# Matching Charge and Grease on a Basic Strand: An Antibody Against a BrnT Family Toxin

## The Chemical Problem of the Site

The target was a BrnT family toxin from Archaea, and the binder was an antibody Fv, a paired heavy and light variable domain. Structures and binding effects alike were computed, never measured.

Target: MVNWNNLDLEFDKHAFKHGIKDYEIEQIFKGKIYKRKIYFNKELRYQVIGEVFGKLMMVIAVPLGNDRLNVFSARMAPEYKEIYDNKAK

Starting design: VH: EVQLVQSGAEVKKPGESLKISCKGSGYIFDDYAIGWVRQMPGEGLEWLGIIDPLRSRTKYSPSFQGQVTISVDKSINTAYLHWSSLKASDTAMYFCARQPYETDDDDPGLPYERPWGQGTLVTVSS VL: EIQMTQSPSTLSASVGDRVTITCRASQSIGNELAWYQQKPGKAPKLLIYKASRLQSGVPSRFSASGSGTEFTLTISGLQPDDFATYYCQQDDVERQAFGQGTKVEIK

A model of the two together, with the target as the first chain:
Amino acid sequence: MVNWNNLDLEFDKHAFKHGIKDYEIEQIFKGKIYKRKIYFNKELRYQVIGEVFGKLMMVIAVPLGNDRLNVFSARMAPEYKEIYDNKAK
Amino acid sequence: EVQLVQSGAEVKKPGESLKISCKGSGYIFDDYAIGWVRQMPGEGLEWLGIIDPLRSRTKYSPSFQGQVTISVDKSINTAYLHWSSLKASDTAMYFCARQPYETDDDDPGLPYERPWGQGTLVTVSS
Amino acid sequence: EIQMTQSPSTLSASVGDRVTITCRASQSIGNELAWYQQKPGKAPKLLIYKASRLQSGVPSRFSASGSGTEFTLTISGLQPDDFATYYCQQDDVERQAFGQGTKVEIK
Repeated sequence: MVNWNNLDLEFDKHAFKHGIKDYEIEQIFKGKIYKRKIYFNKELRYQVIGEVFGKLMMVIAVPLGNDRLNVFSARMAPEYKEIYDNKAK
Repeated sequence: EVQLVQSGAEVKKPGESLKISCKGSGYIFDDYAIGWVRQMPGEGLEWLGIIDPLRSRTKYSPSFQGQVTISVDKSINTAYLHWSSLKASDTAMYFCARQPYETDDDDPGLPYERPWGQGTLVTVSS
Repeated sequence: EIQMTQSPSTLSASVGDRVTITCRASQSIGNELAWYQQKPGKAPKLLIYKASRLQSGVPSRFSASGSGTEFTLTISGLQPDDFATYYCQQDDVERQAFGQGTKVEIK
């Protein structure tokens, strides 16, 4: 169980491939977010959608335990606007 | 626009190696799995396996485990299907398809797309 | 492993007809089923996902229902563009199986 109010983020080297900076990624988790669990072959990842500077962004991260996440991807995600508006908290 | 562009048709002999490609564009390659599907002449669709480019994890159909290798090169947004030694029974059309990850969240407001590549015809004949 | 069985294997119909294709799973798959349309020499095109949800851009004459082990695809008012082969698919990322296909032919 992740404590979303007290996260420690690590970044994979590819996390910045799409131009989202580390401070922007950290800011995503401090605001209103929509999050869900996604899986590949039973491997859990979190997909997190948040708004930073009026732009909708998405993060994919893997839990490391002890309220730590390893961020693998961050990018602009305007296609998630509907779910974000309806479900983000 | 989202596109999956596959490499061209191949004519090979039994015992030769082959690697065919599927290049993704118009989307963030790391965000989706890439599956491979086979269709033998005049027959239906068969799932071969799938790869997660985020962490380079693979899952194979039990029927094809050990017969092919699926891989990615994230630097060029490309997935591969590879045979070390082709058989005549490998003659088929091969498709790649982008697939969303499995999720517990079934909200209809989530985006959903299943783009496919155009297919690569592989002919293996003696 | 899950087996997906379609019926019928071949169906002859006329423009304007209502056609129904059935897909049966060997064990429950909940709503994790997709329907595809395929024409010769072309990649499959997604029609329906999550058993009943119409993909964007697919005509409303296509509909589908079912859950668990029994699923149907219905085409109401068959059009010339609808003569094709249709496949159901267990739509689990980690484990996928296709039905054998249903060819819809002009009568």

Numbers run sequentially along each chain as shown. Binder residues are labelled heavy or light; all others belong to the target.

The site posed a mixed problem. Its strands carried many positive charges, including Arg36, Lys37, Arg45 and Arg75, with Lys17 and Lys87 toward the edges. Between them lay nonpolar and aromatic side chains: Ile38, Phe40, Ile60 and Phe72. Glu43 added an isolated negative charge. A binder therefore had to supply acids for the basic residues, nonpolar surface for the greasy patches, and something basic or polar for Glu43. The starting antibody attempted this mostly with its heavy chain, while light Glu94 reached the loop at Asn41.

## The Center of CDR-H3 and the Tip of CDR-H1

The first variant combined heavy Thr103Ser and heavy Leu110Ile, both in CDR-H3. Thr103 had hydrogen-bonded through its side chain to the backbone of Lys37, while Leu110 had packed against Tyr34, Arg36, Tyr80 and Ile83. The pair is predicted to improve binding, and both mutations entered the incumbent. Ser103 kept the Lys37 bond and added a hydrogen bond to Arg36; Ile110 touched only Arg36 and Ile83. The extra polar contact may have helped, but the two effects were not separated.

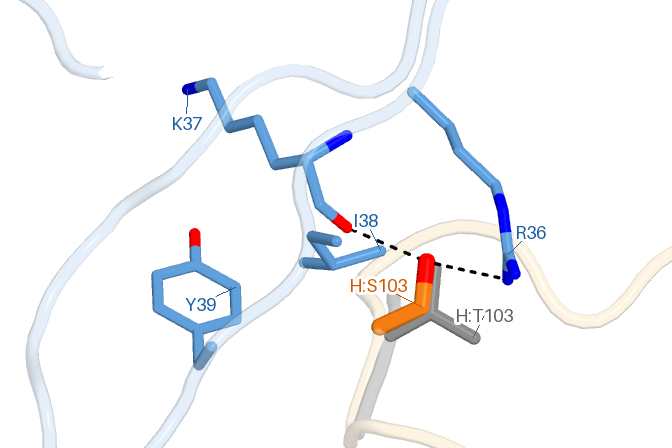
Heavy Thr103Ser near Arg36, Lys37, Ile38 and Tyr39, with the old side chain in gray, the new one in orange and the target's residues in blue. Dashes in these pictures mark polar contacts in a single prediction; the discussion ignores those that don't recur across predictions.

The next variant carried heavy Asp30Tyr and heavy Asp31Phe in CDR-H1, with heavy Ser103Gln. Asp30 had formed a salt bridge with Lys17, and Asp31 one with Arg75 while also touching Met58. Ser103 had bonded to Arg36 and to the Lys37 backbone. Together the changes are predicted to destabilize the complex severely, and the incumbent stood. The new side chains could not be placed reliably, so their contacts remain unknown. Removing two acids that faced basic residues is a likely contributor.

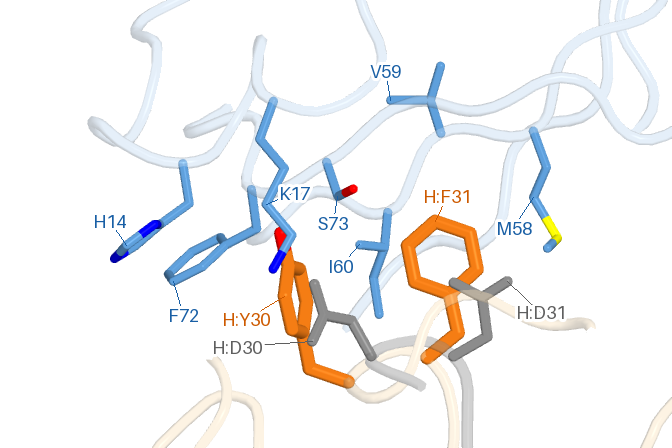
Heavy Asp31Phe and heavy Asp30Tyr, with target residues including Lys17, Met58 and Phe72.

Heavy Glu102Val was then paired with heavy Ser103Thr. Glu102 had made a backbone-to-backbone hydrogen bond with Tyr39, and Ser103 had its bonds to Arg36 and the Lys37 backbone. Predicted binding was reduced, so neither mutation was kept. Val102 retained the backbone bond and packed against Tyr39, but Thr103 lost the hydrogen bond to Arg36. Nearby, heavy Asp105 also lost a backbone bond to Arg36. Weaker polar engagement of that arginine may explain part of the result.

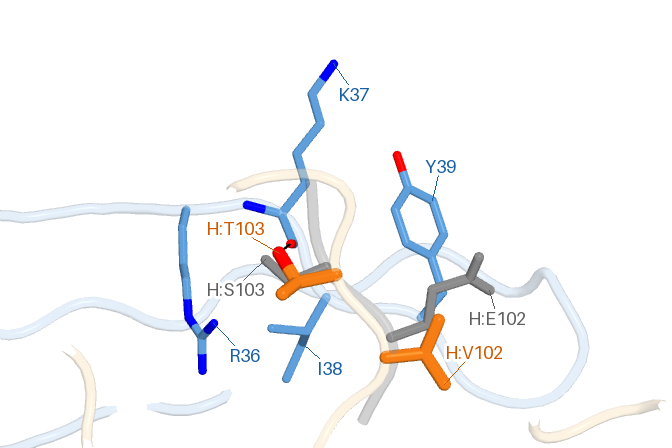
Heavy Ser103Thr and heavy Glu102Val beside Arg36, Lys37, Ile38 and Tyr39.

Another variant joined heavy Ile28Phe, at the outer end of CDR-H1, to heavy Asp104Leu in CDR-H3. Ile28 had packed on His18 and Arg75; Asp104 had packed on Lys37 and hydrogen-bonded to its backbone. Predicted binding was stronger, and both mutations were carried forward. Phe28 kept the same partners, while Leu104 exchanged Lys37 for Tyr39. Phenylalanine's larger aromatic surface may have suited His18 and Arg75, but the benefit cannot be assigned to either mutation alone.

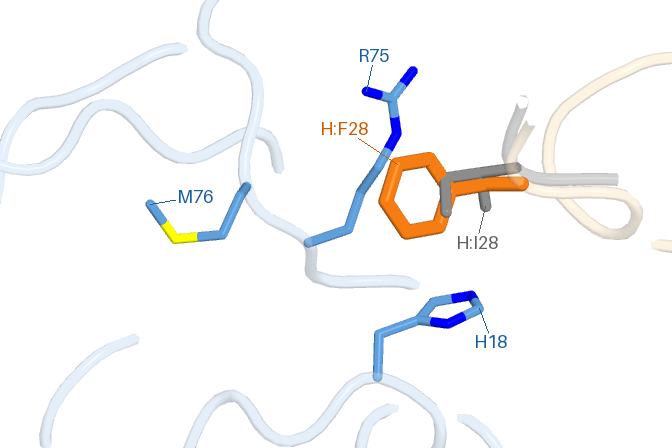
Heavy Ile28Phe near His18, Arg75 and Met76.

## Outer CDR-H1 and the Lys87 Corner

Three mutations came next: heavy Phe28Ser, heavy Asp107Pro and heavy Gly109Leu. Phe28 had covered His18 and Arg75. Asp107, late in CDR-H3, had packed on Ile83 and paired with Lys87, and Gly109 had made only marginal contact with Ile83. The combination was strongly disfavored by the calculation, leaving the incumbent unchanged. No dependable arrangement of the new residues emerged. Serine's small, polar side chain offers far less nonpolar surface than phenylalanine, which may be one cause among several.

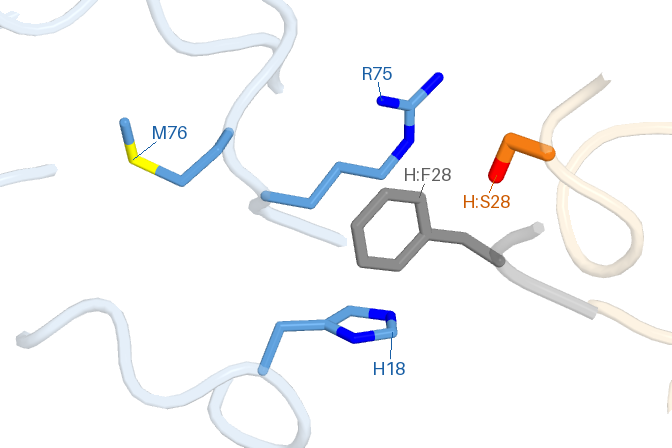
Heavy Phe28Ser with His18, Arg75 and Met76.

Glutamine was tried at both ends of this region, as heavy Phe28Gln and heavy Asp107Gln. The residues replaced were again the aromatic cover over His18 and Arg75 and the acid that paired with Lys87. Predicted binding was far weaker, and both mutations were dropped. The new contacts could not be read with confidence. Glutamine is polar but uncharged, so it could not restore the salt bridge to Lys87, a plausible part of the loss.

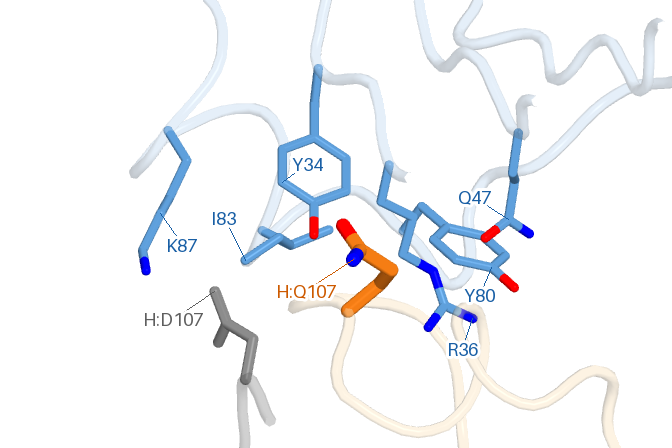
Heavy Asp107Gln, laid onto the earlier design's pose, near Arg36, Ile83 and Lys87.

## The Asn41 Loop and the Phe72 Face

One variant changed both chains: heavy Lys59Arg in CDR-H2 and light Glu94Trp in CDR-L3. Lys59 had only brushed Asn41. Light Glu94 had packed on Asn41 and Lys42, with a side-chain hydrogen bond to the Lys42 backbone. The two mutations are predicted to impair binding greatly, and the incumbent was retained. Arg59 found no lasting partner, and light Trp94 kept only the packing on Asn41. Exchanging an acid for a bulky, uncharged ring beside Lys42 may have contributed.

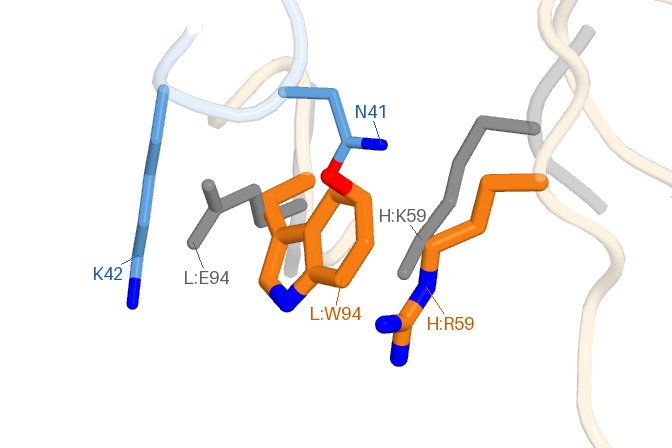
Light Glu94Trp and heavy Lys59Arg around Asn41 and Lys42.

Heavy Leu54Asn in CDR-H2 was combined with heavy Asp107Ser. Leu54 had packed against Arg45, Ile60 and Phe72, and Asp107 had held its place beside Ile83 and Lys87. The complex is predicted to be heavily destabilized, so both original residues stayed. Asn54 touched only Phe72, and Ser107 was left with fleeting contact at Ile83 and Lys87. Heavy Asp105 gained hydrogen bonds to Tyr34 and Arg36, evidently without compensating. The likely reason is a double mismatch: less nonpolar surface at 54 and no charge at 107.

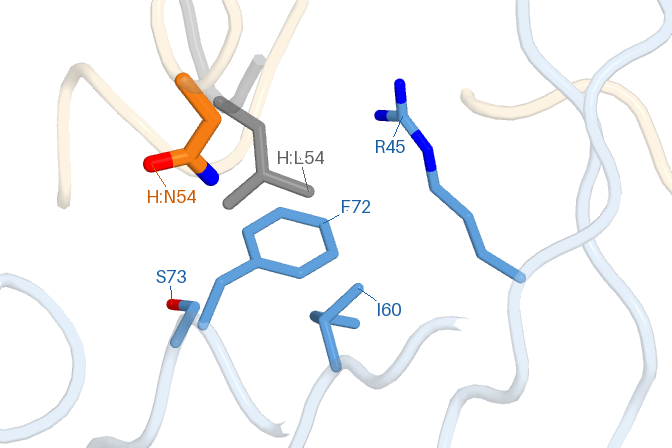
Heavy Leu54Asn near Arg45, Ile60, Phe72 and Ser73.

A triple variant introduced heavy Phe28Thr, heavy Leu54Phe and heavy Glu102Leu. Phe28 and Leu54 had supplied the nonpolar contacts already described, while Glu102 had packed on Tyr39 and shared a backbone hydrogen bond with it. Predicted binding was reduced drastically, and none of the three was adopted. The model settled on no trustworthy placement for them. Phe54 remained nonpolar but was bulkier than leucine, so poor fit is possible there; the data cannot divide the blame.

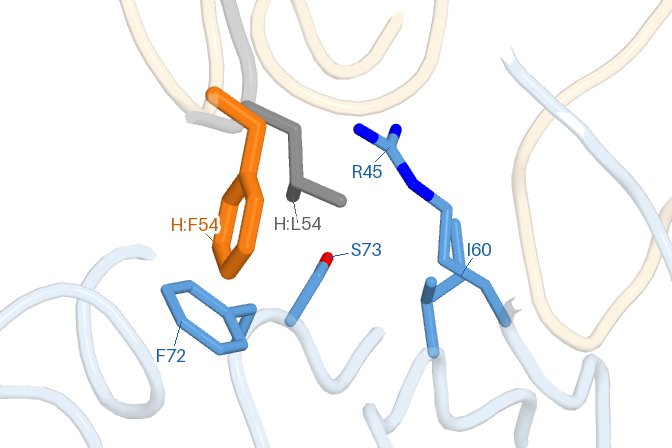
Heavy Leu54Phe, laid onto the earlier design's pose, with Arg45, Ile60, Phe72 and Ser73.

Heavy Asp52Ser and heavy Leu54Tyr altered CDR-H2 together. Asp52 had packed on Phe40 and formed a salt bridge with Arg45, despite lying close to the like-charged Glu43. Leu54 had its usual nonpolar neighbors. This pair too was disfavored by a wide margin in the calculation, and the incumbent held. The positions of the new side chains were too uncertain to interpret. Serine has no charge with which to pair with Arg45, a reasonable partial explanation.

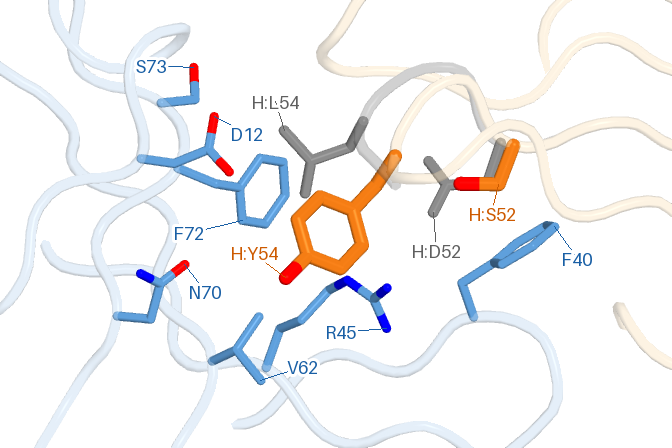
Heavy Leu54Tyr and heavy Asp52Ser, with target residues including Phe40, Arg45 and Phe72.

## The Tyr39 Strand and the Glu43 Patch

Three neighboring CDR-H3 positions changed at once through heavy Tyr101Phe, heavy Glu102Lys and heavy Leu104Asp. Tyr101 had packed on Ile38 and Phe40, Glu102 had engaged Tyr39, and Leu104 had also packed on Tyr39. The variant is predicted to stabilize the complex, and it became the incumbent. Phe101 preserved both nonpolar contacts, and Lys102 preserved the backbone bond to Tyr39. Asp104 recovered its packing and hydrogen bonds at Lys37, while heavy Asp105 gained a salt bridge with Lys87. Better charge pairing may have helped, although position 104 had earlier lost its aspartate in a variant that was also favored.

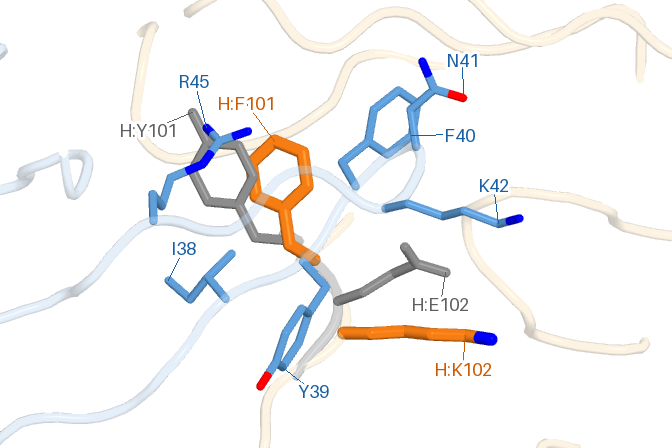
Heavy Tyr101Phe and heavy Glu102Lys, with target residues including Ile38, Tyr39 and Phe40.

The two arginines facing Glu43 were replaced through heavy Arg55Tyr and heavy Arg57His. Both had formed salt bridges with Glu43; Arg55 had also packed on Val62, and Arg57 on Phe40. Predicted binding was essentially unchanged, and the incumbent kept its arginines. Tyr55 moved its contact to Phe72, whereas His57 stayed on Phe40 and hydrogen-bonded to Glu43. These interactions may have offset the lost salt bridges.

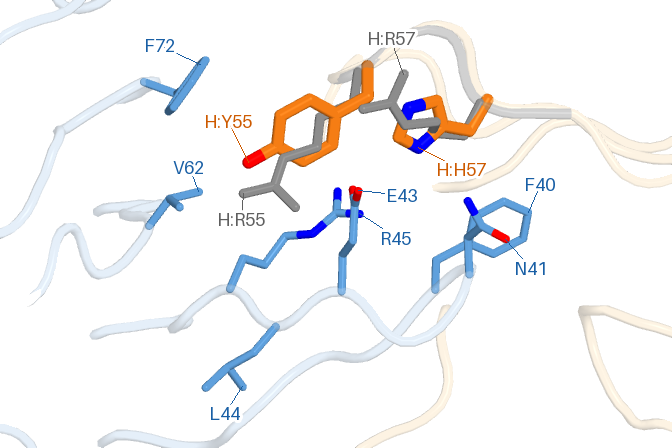
Heavy Arg55Tyr and heavy Arg57His, with target residues including Phe40, Glu43 and Phe72.

Heavy Asp31Glu was tested with heavy Phe101Leu. Asp31 had formed a salt bridge with Arg75, and Phe101 had packed on Ile38 and Phe40. The calculation favored the pair, and both mutations were incorporated. Glu31 kept the salt bridge and added packing on Arg75, Leu101 held the same two partners, and heavy Leu54 regained contact with Ile60. Glutamate's longer side chain, with its charge intact, may have met Arg75 more fully.

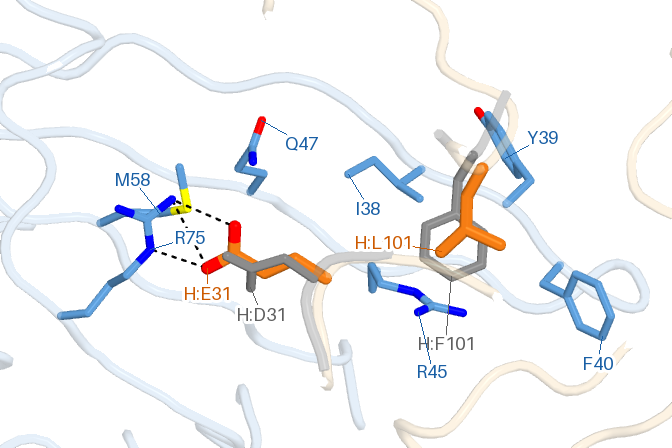
Heavy Phe101Leu and heavy Asp31Glu, with target residues including Ile38, Phe40 and Arg75.

In the next variant, heavy Asp30Ser removed the partner of Lys17, and heavy Arg57Leu removed a residue that had packed on Phe40 and Glu43 and paired with the latter. Predicted binding was weaker, and the incumbent remained. Ser30 came only marginally near Arg45, and Leu57 kept Phe40 alone. The loss of two opposite-charge pairings is a sensible explanation, though their shares are unknown.

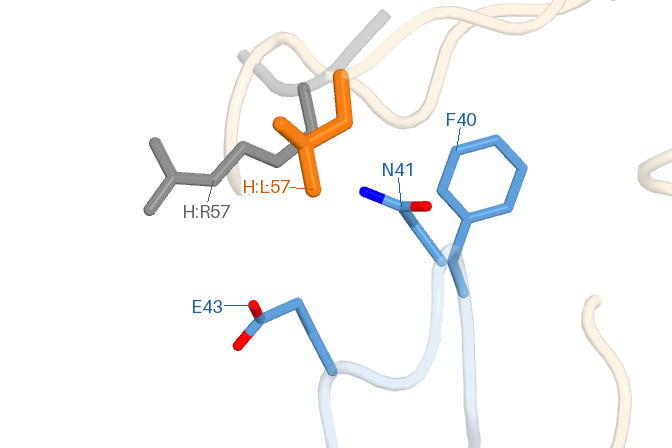
Heavy Arg57Leu near Phe40, Asn41 and Glu43.

## The Arg36 Strand and Its Flanks

Heavy Ser103Ile was joined to light Glu94Asp. Ser103 had hydrogen-bonded to Arg36 and to the Lys37 backbone; light Glu94 had packed on Phe40 and bonded through its side chain to the Asn41 backbone. Predicted binding showed no meaningful change, and neither mutation was taken up. Ile103 packed on Ile38 instead, while light Asp94 kept the Asn41 bond. Heavy Asp107 lost its salt bridge with Lys87. New nonpolar contact may have balanced the polar losses, but the contacts do not settle the matter.

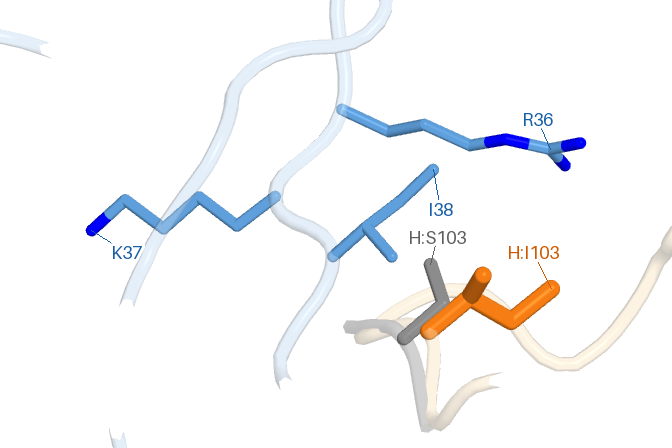
Heavy Ser103Ile beside Arg36, Lys37 and Ile38.

Heavy Thr58Phe and heavy Asp105Tyr placed aromatic rings in CDR-H2 and CDR-H3. Thr58 had scarcely met Phe40, whereas Asp105 had hydrogen-bonded to Tyr34, packed on Arg36 and paired with Lys87. The variant is predicted to impair binding profoundly, and the incumbent was preserved. Its new side chains had no reliable positions. Tyrosine could not replace the negative charge opposite Lys87, which may account for some of the effect.

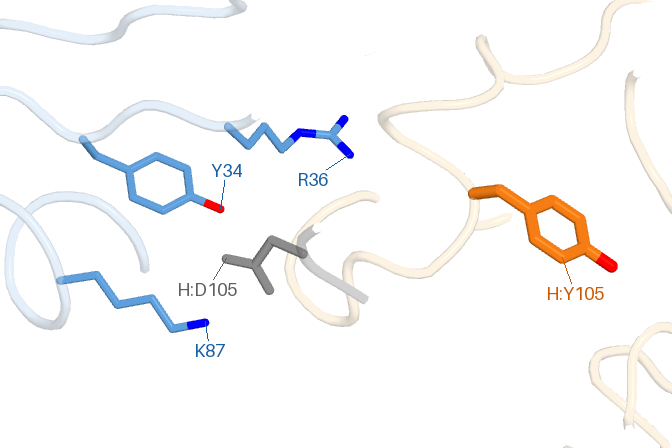
Heavy Asp105Tyr, laid onto the earlier design's pose, with Tyr34, Arg36 and Lys87.

## The Assembled Interface

The overall best was the variant that introduced heavy Glu31 and Leu101. Relative to the start, it carried heavy Ile28Phe, Asp31Glu, Tyr101Leu, Glu102Lys, Thr103Ser and Leu110Ile. Its predicted binding was far stronger than that of the starting design.

Final design: VH: EVQLVQSGAEVKKPGESLKISCKGSGYFFDEYAIGWVRQMPGEGLEWLGIIDPLRSRTKYSPSFQGQVTISVDKSINTAYLHWSSLKASDTAMYFCARQPLKSDDDDPGIPYERPWGQGTLVTVSS VL: EIQMTQSPSTLSASVGDRVTITCRASQSIGNELAWYQQKPGKAPKLLIYKASRLQSGVPSRFSASGSGTEFTLTISGLQPDDFATYYCQQDDVERQAFGQGTKVEIK

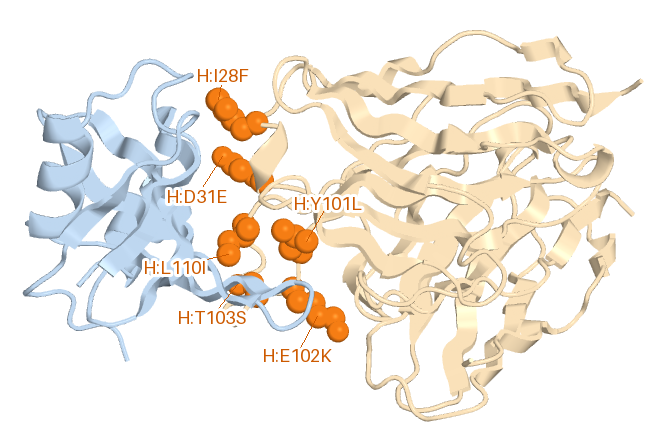
The whole final complex, with the target in pale blue, the binder in pale orange, and side chains that differ from the start as orange spheres.

## What This Target Wants from a Binder

The predictions favor acids opposite the basic residues: heavy Asp30 for Lys17, Glu31 for Arg75, Asp52 for Arg45, and Asp105 and Asp107 for Lys87. Uncharged replacements at these positions appeared only in disfavored variants, though always beside other mutations. The Asp107 salt bridge also vanished once without a predicted penalty, so its own weight is uncertain.

Nonpolar surface is favored at heavy 28, 54 and 101. Phe28 suits His18 and Arg75, and small or polar substitutes there are best avoided. Leu54 fits Arg45, Ile60 and Phe72; asparagine, phenylalanine and tyrosine all accompanied large predicted losses. At 101, tyrosine, phenylalanine and leucine all reached Ile38 and Phe40, and leucine was retained.

Other positions call for more caution. Heavy 102 pairs with Tyr39 through its backbone; lysine appeared in a favored variant, valine and leucine in disfavored ones. Serine suits 103, yet isoleucine was tolerated alongside light Asp94. Position 104 is unresolved, since aspartate and leucine each arrived in a favored variant. Near Glu43, heavy Arg55 and Arg57 can apparently give way to tyrosine and histidine together, while leucine at 57 is less promising. On the light chain, an acid at 94 is the safer choice over tryptophan.